# Fitting an antibody to a charged face of a HicA toxin

The site on this bacterial type II toxin-antitoxin HicA family toxin posed a mixed chemical problem. Acidic and basic side chains lay among leucines and small loop residues, so a binder had to accommodate both charges while covering nonpolar surface and satisfying exposed backbone.

Target sequence: MSAGLPAITGPELIKLLKKDGWEERGNRATHGISLTKTLPNGRTRTTIIPTKSRSLPTGTLKAILSSKQTGLGREGFQELLNRG

Starting antibody Fv: VH: EVQLQESGPSLVKPSQTLSLTCSVTGDSVTSHYQSWIRKFPGNKLEYMGYINTKGGTNYHPSLKSRISITRDTSKNQYYLQLNSVTTEDTATYYCASYGLVVWGAGTTVTVSS VL: DIVLTQSPATLSVTPGDSVSLSCRASQSVRAELHWYQQKSHESPRLLIKYADELQSGIPSRFSGSGSGTDFTLSINSVETEDFGMYFCQQILRLPITFGGGTKLEIK

The predicted pose of the binder on its target:
Amino acid sequence: MSAGLPAITGPELIKLLKKDGWEERGNRATHGISLTKTLPNGRTRTTIIPTKSRSLPTGTLKAILSSKQTGLGREGFQELLNRG
Amino acid sequence: EVQLQESGPSLVKPSQTLSLTCSVTGDSVTSHYQSWIRKFPGNKLEYMGYINTKGGTNYHPSLKSRISITRDTSKNQYYLQLNSVTTEDTATYYCASYGLVVWGAGTTVTVSS
Amino acid sequence: DIVLTQSPATLSVTPGDSVSLSCRASQSVRAELHWYQQKSHESPRLLIKYADELQSGIPSRFSGSGSGTDFTLSINSVETEDFGMYFCQQILRLPITFGGGTKLEIK
Repeated sequence: MSAGLPAITGPELIKLLKKDGWEERGNRATHGISLTKTLPNGRTRTTIIPTKSRSLPTGTLKAILSSKQTGLGREGFQELLNRG
Repeated sequence: EVQLQESGPSLVKPSQTLSLTCSVTGDSVTSHYQSWIRKFPGNKLEYMGYINTKGGTNYHPSLKSRISITRDTSKNQYYLQLNSVTTEDTATYYCASYGLVVWGAGTTVTVSS
Repeated sequence: DIVLTQSPATLSVTPGDSVSLSCRASQSVRAELHWYQQKSHESPRLLIKYADELQSGIPSRFSGSGSGTDFTLSINSVETEDFGMYFCQQILRLPITFGGGTKLEIK
């Protein structure tokens, strides 16, 4: 059984999300950078990624990966990490 | 309140073109992706395609050679054309918007000689 | 194309029963899966979006779960108004596809 989620910083995660088609919104959010992605049916997903240089807390990363935000989950996150 | 209403013929002969109109009220036809979906006898659904906010289209690959989705912003309508129909195109056709939250009532089209 | 396989094809129940409907994707759709209900002579109605998010106005007896390839729609204590067809839909990859449906009928 794999352990917990791999560690990642906000800036590293933003880079991966942009490769997955996420785009920055025009305005910076108070707590980080807001990213959006338009899905094939026209709906959008939104997430806010903290930009501190240290690794994201596990709870924060889980929330970002959840169905409420990016919808990537553990599997989707690992796919993005494998792509580099 | 946003509403969608399909209109067009209920009977089309094989080899002809099926043309349907979706009239949009309560919002602009350019504000969201506008979709066409059909339900075959036997309750199978097929997502036929969409026209996006910028007028770009995407079609189901099985229909790509025969389908066209267009719009008229001045009439606040969008359209389905399906060329060279066969009896296998007999279905209830729906227009839908808002990521398939808002649907028209559907219009049943029979393809028969 | 991503194929969505729903099972069972038909589910016969008595009102008050709790049921689970399955949708399996041929490849991961992450959390990009929606559930619709369609009663006779009505248009489809969105029930659950993004695998587990209840659409506004839908009774709380409906819930969704799953991610990746395996998804479940659950109805706790089926009511007579719940009989009809249920479809899953994936929106991760084009073409957008629907499952074949599950008919929920009265026993």

Numbering runs sequentially along each chain, and residues marked heavy or light belong to the antibody. All structures and binding effects here were computed, and experiments would be needed to confirm them.

The light chain made most of the starting contacts. Light Arg30 formed salt bridges with target Asp20 and Glu79, light Glu32 paired with target Arg45, and light CDR3 lay against target Leu39 to Asn41. Each variant was compared with the parent sequence, meaning the best design up to that point.

## The CDR3 loops and light CDR1

The first variant changed light leucine 92 to phenylalanine and light arginine 93 to tryptophan, and the modelled interface deteriorated. Both original residues had only grazed target Pro40. With the two aromatics, the antibody could not be placed reliably, leaving no contacts to explain the loss.

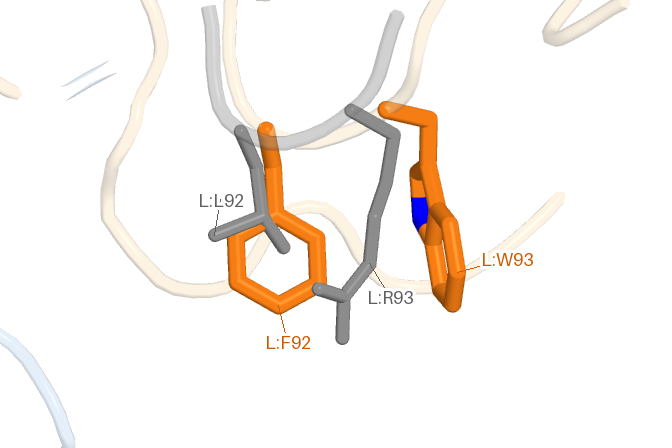
Light leucine 92 to phenylalanine and arginine 93 to tryptophan, overlaid on the parent pose, with old side chains gray, new ones orange and no target residue (otherwise blue) near enough to draw. These views use one predicted model apiece and draw its polar contacts as dashes; the discussion ignores those that don't recur across predictions.

Changing heavy tyrosine 98 to phenylalanine and light glutamate 32 to threonine was predicted to weaken binding. The binding position became uncertain. Heavy Tyr98 had hardly reached target Arg43, whereas light Glu32 had packed against target Leu39 and paired with Arg45, making its lost charge the likelier cause.

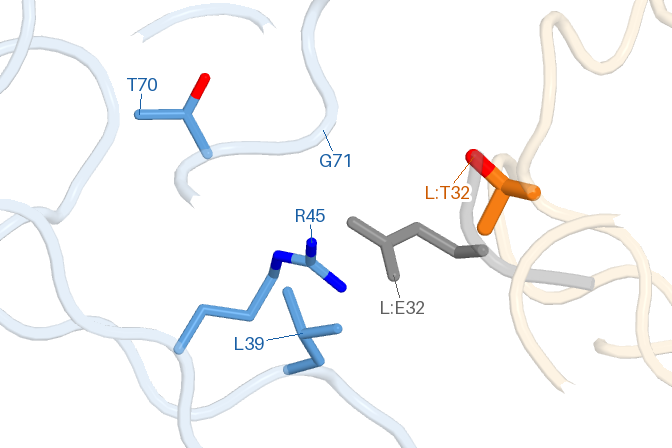
Light glutamate 32 to threonine, near target Leu39 and Arg45.

With light alanine 31 to methionine and light leucine 92 to tyrosine, computed binding went up sharply. Light Ala31 had touched only target Ser67; the longer, flexible methionine also reached Gly71, with which it shared a backbone hydrogen bond. Light Tyr92 still only brushed target Pro40. Elsewhere, light Glu53 gained a salt bridge to target Lys68. Neither replacement could take sole credit, and both entered the parent sequence.

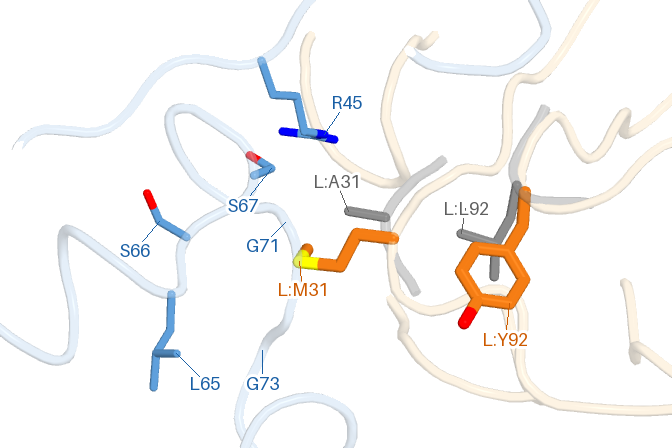
Light alanine 31 to methionine and leucine 92 to tyrosine, with target Ser66, Ser67, Gly71 and Gly73.

## Light CDR2 and CDR3

Light aspartate 52 to glutamate, paired with light arginine 93 to tyrosine, made the modelled interaction stronger. The aspartate had hydrogen-bonded to target Ser67; the longer glutamate also packed against it and bonded to its backbone. Light Tyr93 settled against target Pro40. The pose shifted, spreading light Met31 over target Ser66, Leu72 and Gly73, while heavy Tyr33 lost contact. Both replacements were kept.

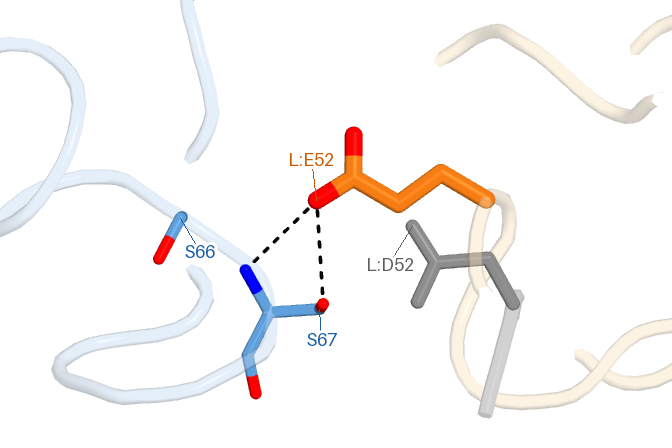
Light aspartate 52 to glutamate, beside target Ser66 and Ser67.

Reverting light tyrosine 92 to leucine sent computed binding steeply down. In the shifted pose, the tyrosine had packed against target Leu39 and Pro40 and formed a backbone hydrogen bond with Asn41. Leucine barely reached the first two and lost the bond, suggesting that tyrosine both covered this patch and positioned its own loop.

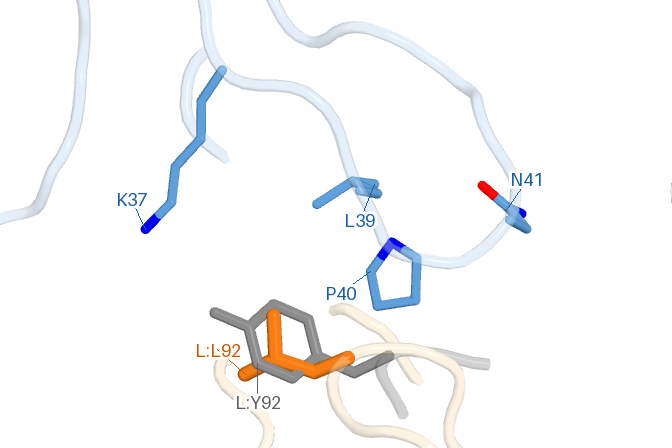
Light tyrosine 92 to leucine, near target Leu39, Pro40 and Asn41.

When light isoleucine 96 was changed to threonine, the modelled interface improved. Neither residue touched the target consistently in this pose, so the contacts did not explain the gain. The threonine joined the parent sequence.

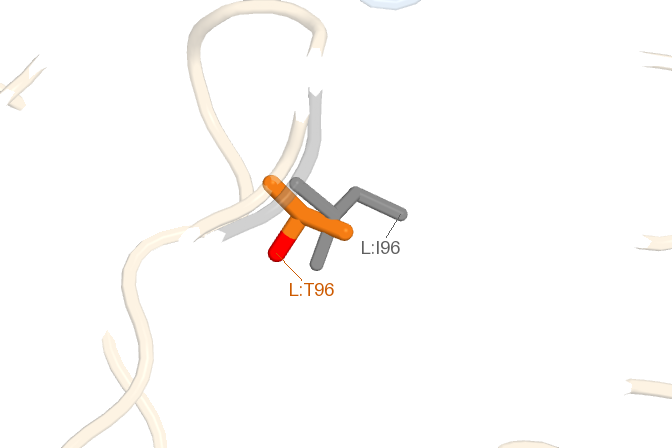
Light isoleucine 96 to threonine, with no target residue near enough to draw.

Light tyrosine 50 to valine with light leucine 94 to phenylalanine was predicted to weaken binding greatly. The tyrosine had packed against and hydrogen-bonded to target Arg43; valine, short and without a hydroxyl, touched Ser67 instead. Light Phe94 gave up the leucine's packing on target Asn41, and light Tyr93 left target Pro40.

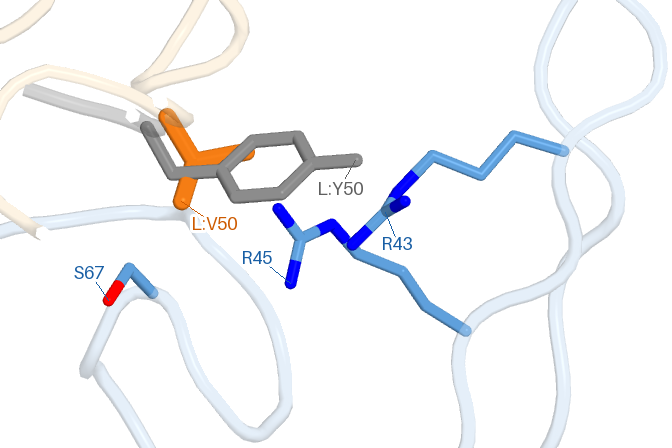
Light tyrosine 50 to valine, with target Arg43, Arg45 and Ser67.

## Light CDR1 and CDR3

The modelled interaction became much weaker with light methionine 31 to asparagine and light isoleucine 91 to tyrosine. No dependable pose emerged. Asparagine probably could not reproduce methionine's broad packing from target Ser66 to Gly73, while tyrosine may have disturbed the hydrogen bond from the light Ile91 backbone to target Asn41.

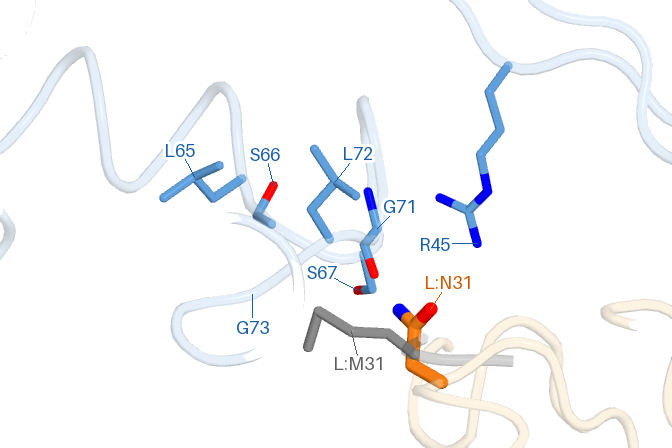
Light methionine 31 to asparagine, among target Ser66, Ser67, Gly71, Leu72 and Gly73.

Computed binding went down after light serine 28 to isoleucine and light isoleucine 91 to leucine. Light Ile28 packed on target Glu79, which serine had scarcely touched, and light Leu91 kept the backbone bond to target Asn41. However, light Met31 lost target Leu72 and light Tyr93 lost target Pro40, apparently outweighing the new contact.

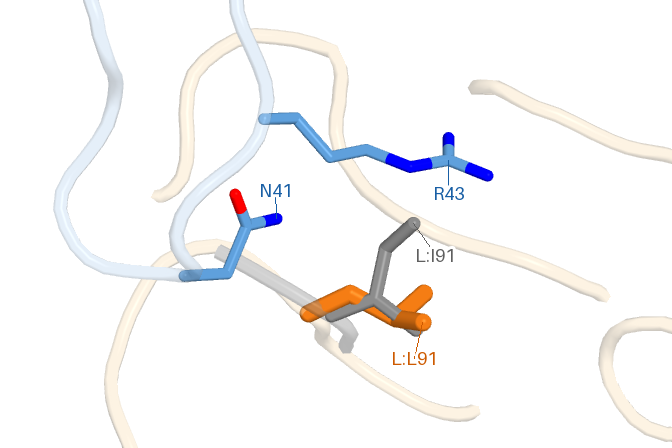
Light isoleucine 91 to leucine, beside target Asn41 and Arg43.

Combining light serine 28 to proline with light leucine 94 to phenylalanine made the modelled interface deteriorate markedly. Proline, like serine, only skimmed target Glu79. Phenylalanine again failed to pack on target Asn41, and light Tyr93 again left target Pro40. The repetition suggested that the ring fitted poorly, though it was never tested alone.

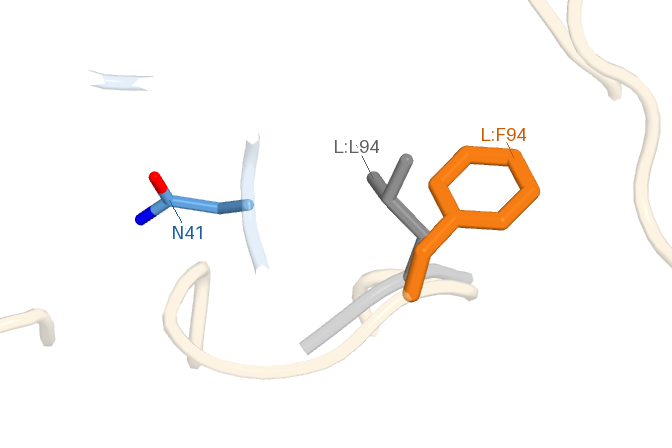
Light leucine 94 to phenylalanine, next to target Asn41.

## Charged positions and their neighbors

A variant carrying light glutamate 52 to aspartate and light tyrosine 92 to leucine was predicted to weaken binding substantially. Its placement was unreliable. The original residues had gripped target Ser67 and the Leu39 to Asn41 stretch, respectively. Because the leucine had already been costly alone, this said little about the shorter acid.

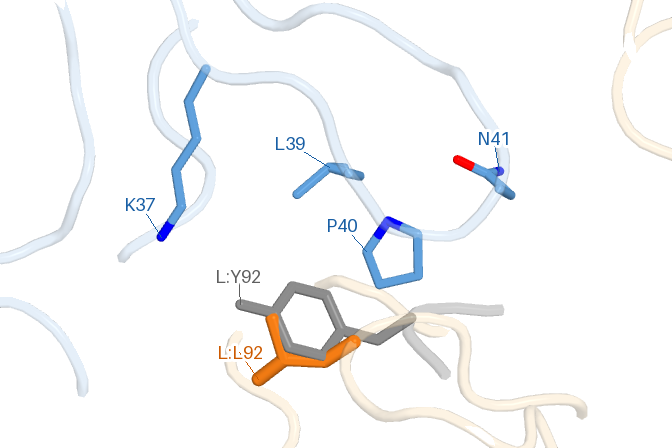
Light tyrosine 92 to leucine, with target Lys37, Leu39, Pro40 and Asn41.

Light serine 28 to threonine plus light glutamate 32 to aspartate left the modelled interaction far weaker. Threonine remained marginal to target Glu79. Aspartate preserved the salt bridge to target Arg45 but lost the packing on Leu39, and light Glu52 lost its bond to the target Ser67 backbone. Length, as well as charge, seemed to matter.

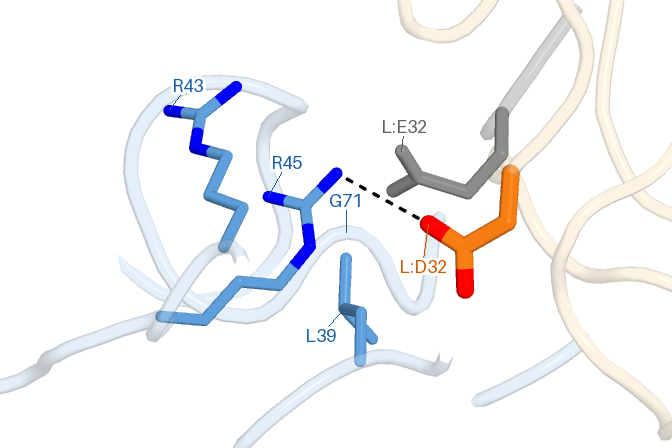
Light glutamate 32 to aspartate, near target Leu39, Arg43 and Arg45.

With light arginine 30 to histidine and light leucine 94 to tryptophan, computed binding fell a long way. No pose could be trusted. The arginine had paired with target Asp20 and packed on Leu72, despite the nearby positive charges of Lys37 and Arg83. Shorter, mostly neutral histidine probably could not substitute, and tryptophan may have fitted poorly beside target Asn41.

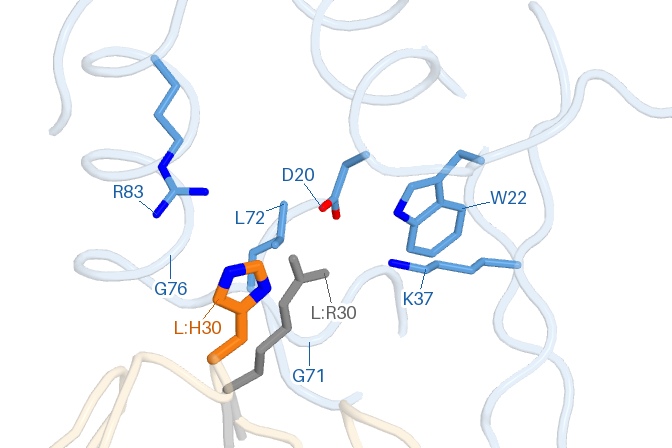
Light arginine 30 to histidine, among target Asp20, Lys37, Leu72 and Arg83.

Changing light glutamate 52 to leucine alone made the modelled interface deteriorate severely. Leucine, whose side chain cannot form hydrogen bonds, kept none of the glutamate's contacts with target Ser67. Light Glu53 also lost its salt bridge to target Lys68, and light Ser67 a hydrogen bond to target Glu75. The glutamate evidently supported a wider polar network.

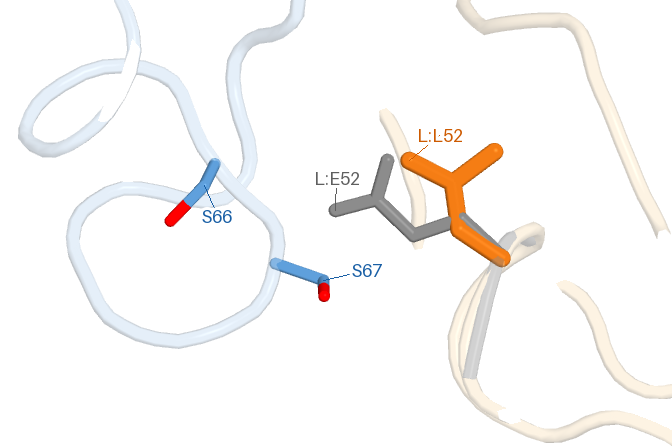
Light glutamate 52 to leucine, beside target Ser66 and Ser67.

Light arginine 30 to lysine together with light tyrosine 50 to tryptophan was predicted to weaken binding considerably. The pose was again unresolved. Lysine kept the charge but lacked the broad guanidinium group that had engaged target Asp20, while tryptophan added bulk and removed the hydroxyl near target Arg43. Either could have been responsible.

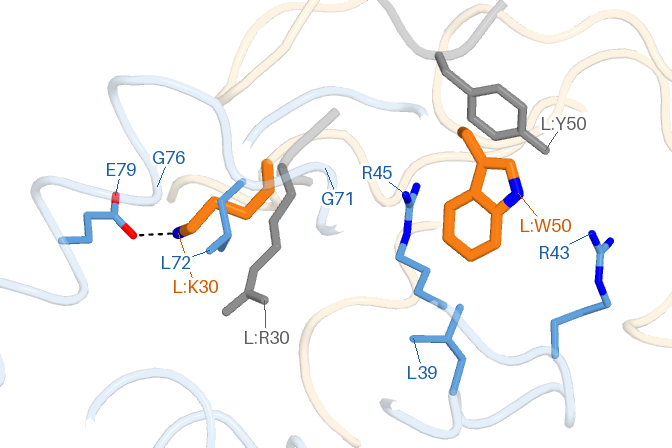
Light arginine 30 to lysine and tyrosine 50 to tryptophan, with target Arg43, Arg45, Leu72 and Glu79.

For light glutamate 32 to lysine with light tyrosine 92 to asparagine, computed binding dropped heavily. No credible pose was obtained. Lysine presumably faced repulsion from the glutamate's former partner, target Arg45, and asparagine offered little surface for covering target Leu39 and Pro40.

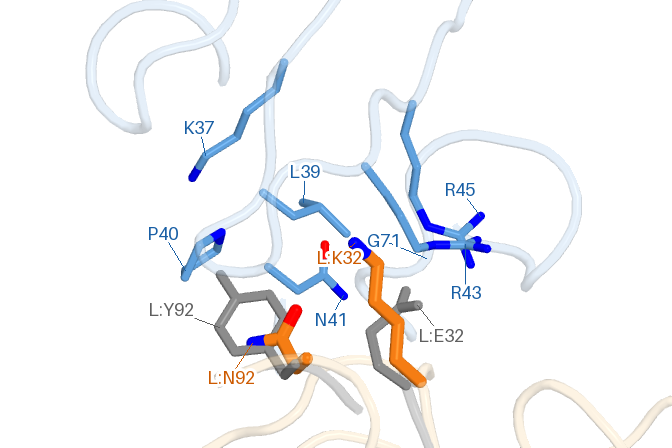
Light glutamate 32 to lysine and tyrosine 92 to asparagine, overlaid on the parent pose near target Leu39, Pro40 and Arg45.

## The whole interface

The best design carried five light-chain replacements: alanine 31 to methionine, aspartate 52 to glutamate, leucine 92 to tyrosine, arginine 93 to tyrosine and isoleucine 96 to threonine. Its modelled interaction was far stronger than the starting one, and its interface was predicted with confidence.

Final sequence: VH: EVQLQESGPSLVKPSQTLSLTCSVTGDSVTSHYQSWIRKFPGNKLEYMGYINTKGGTNYHPSLKSRISITRDTSKNQYYLQLNSVTTEDTATYYCASYGLVVWGAGTTVTVSS VL: DIVLTQSPATLSVTPGDSVSLSCRASQSVRMELHWYQQKSHESPRLLIKYAEELQSGIPSRFSGSGSGTDFTLSINSVETEDFGMYFCQQIYYLPTTFGGGTKLEIK

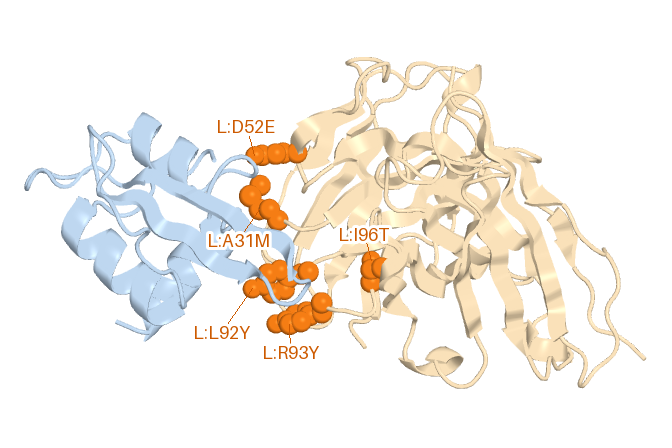
The final complex, with the target pale blue, the binder pale orange and the replaced side chains as orange spheres.

The predictions favored long, flexible methionine at light 31 over target Ser66 to Gly73, and tyrosines at light 92 and 93 along target Leu39 to Asn41. Around this packing, they favored light Arg30 for target Asp20, light Glu32 for target Arg45, light Tyr50 for target Arg43, and light Glu52 and Glu53 for target Ser67 and Lys68. They also preferred small, polar threonine at light 96, away from the target.

The clearest substitutions to avoid, each tested alone, were leucine at light 52 and leucine at light 92. Paired replacements argued less directly against shortening or reversing the acid at light 32, replacing light Arg30 or Tyr50, and putting aromatics at light 91 or 94. In these models, the target rewarded side chains with both the appropriate chemistry and the reach to use it.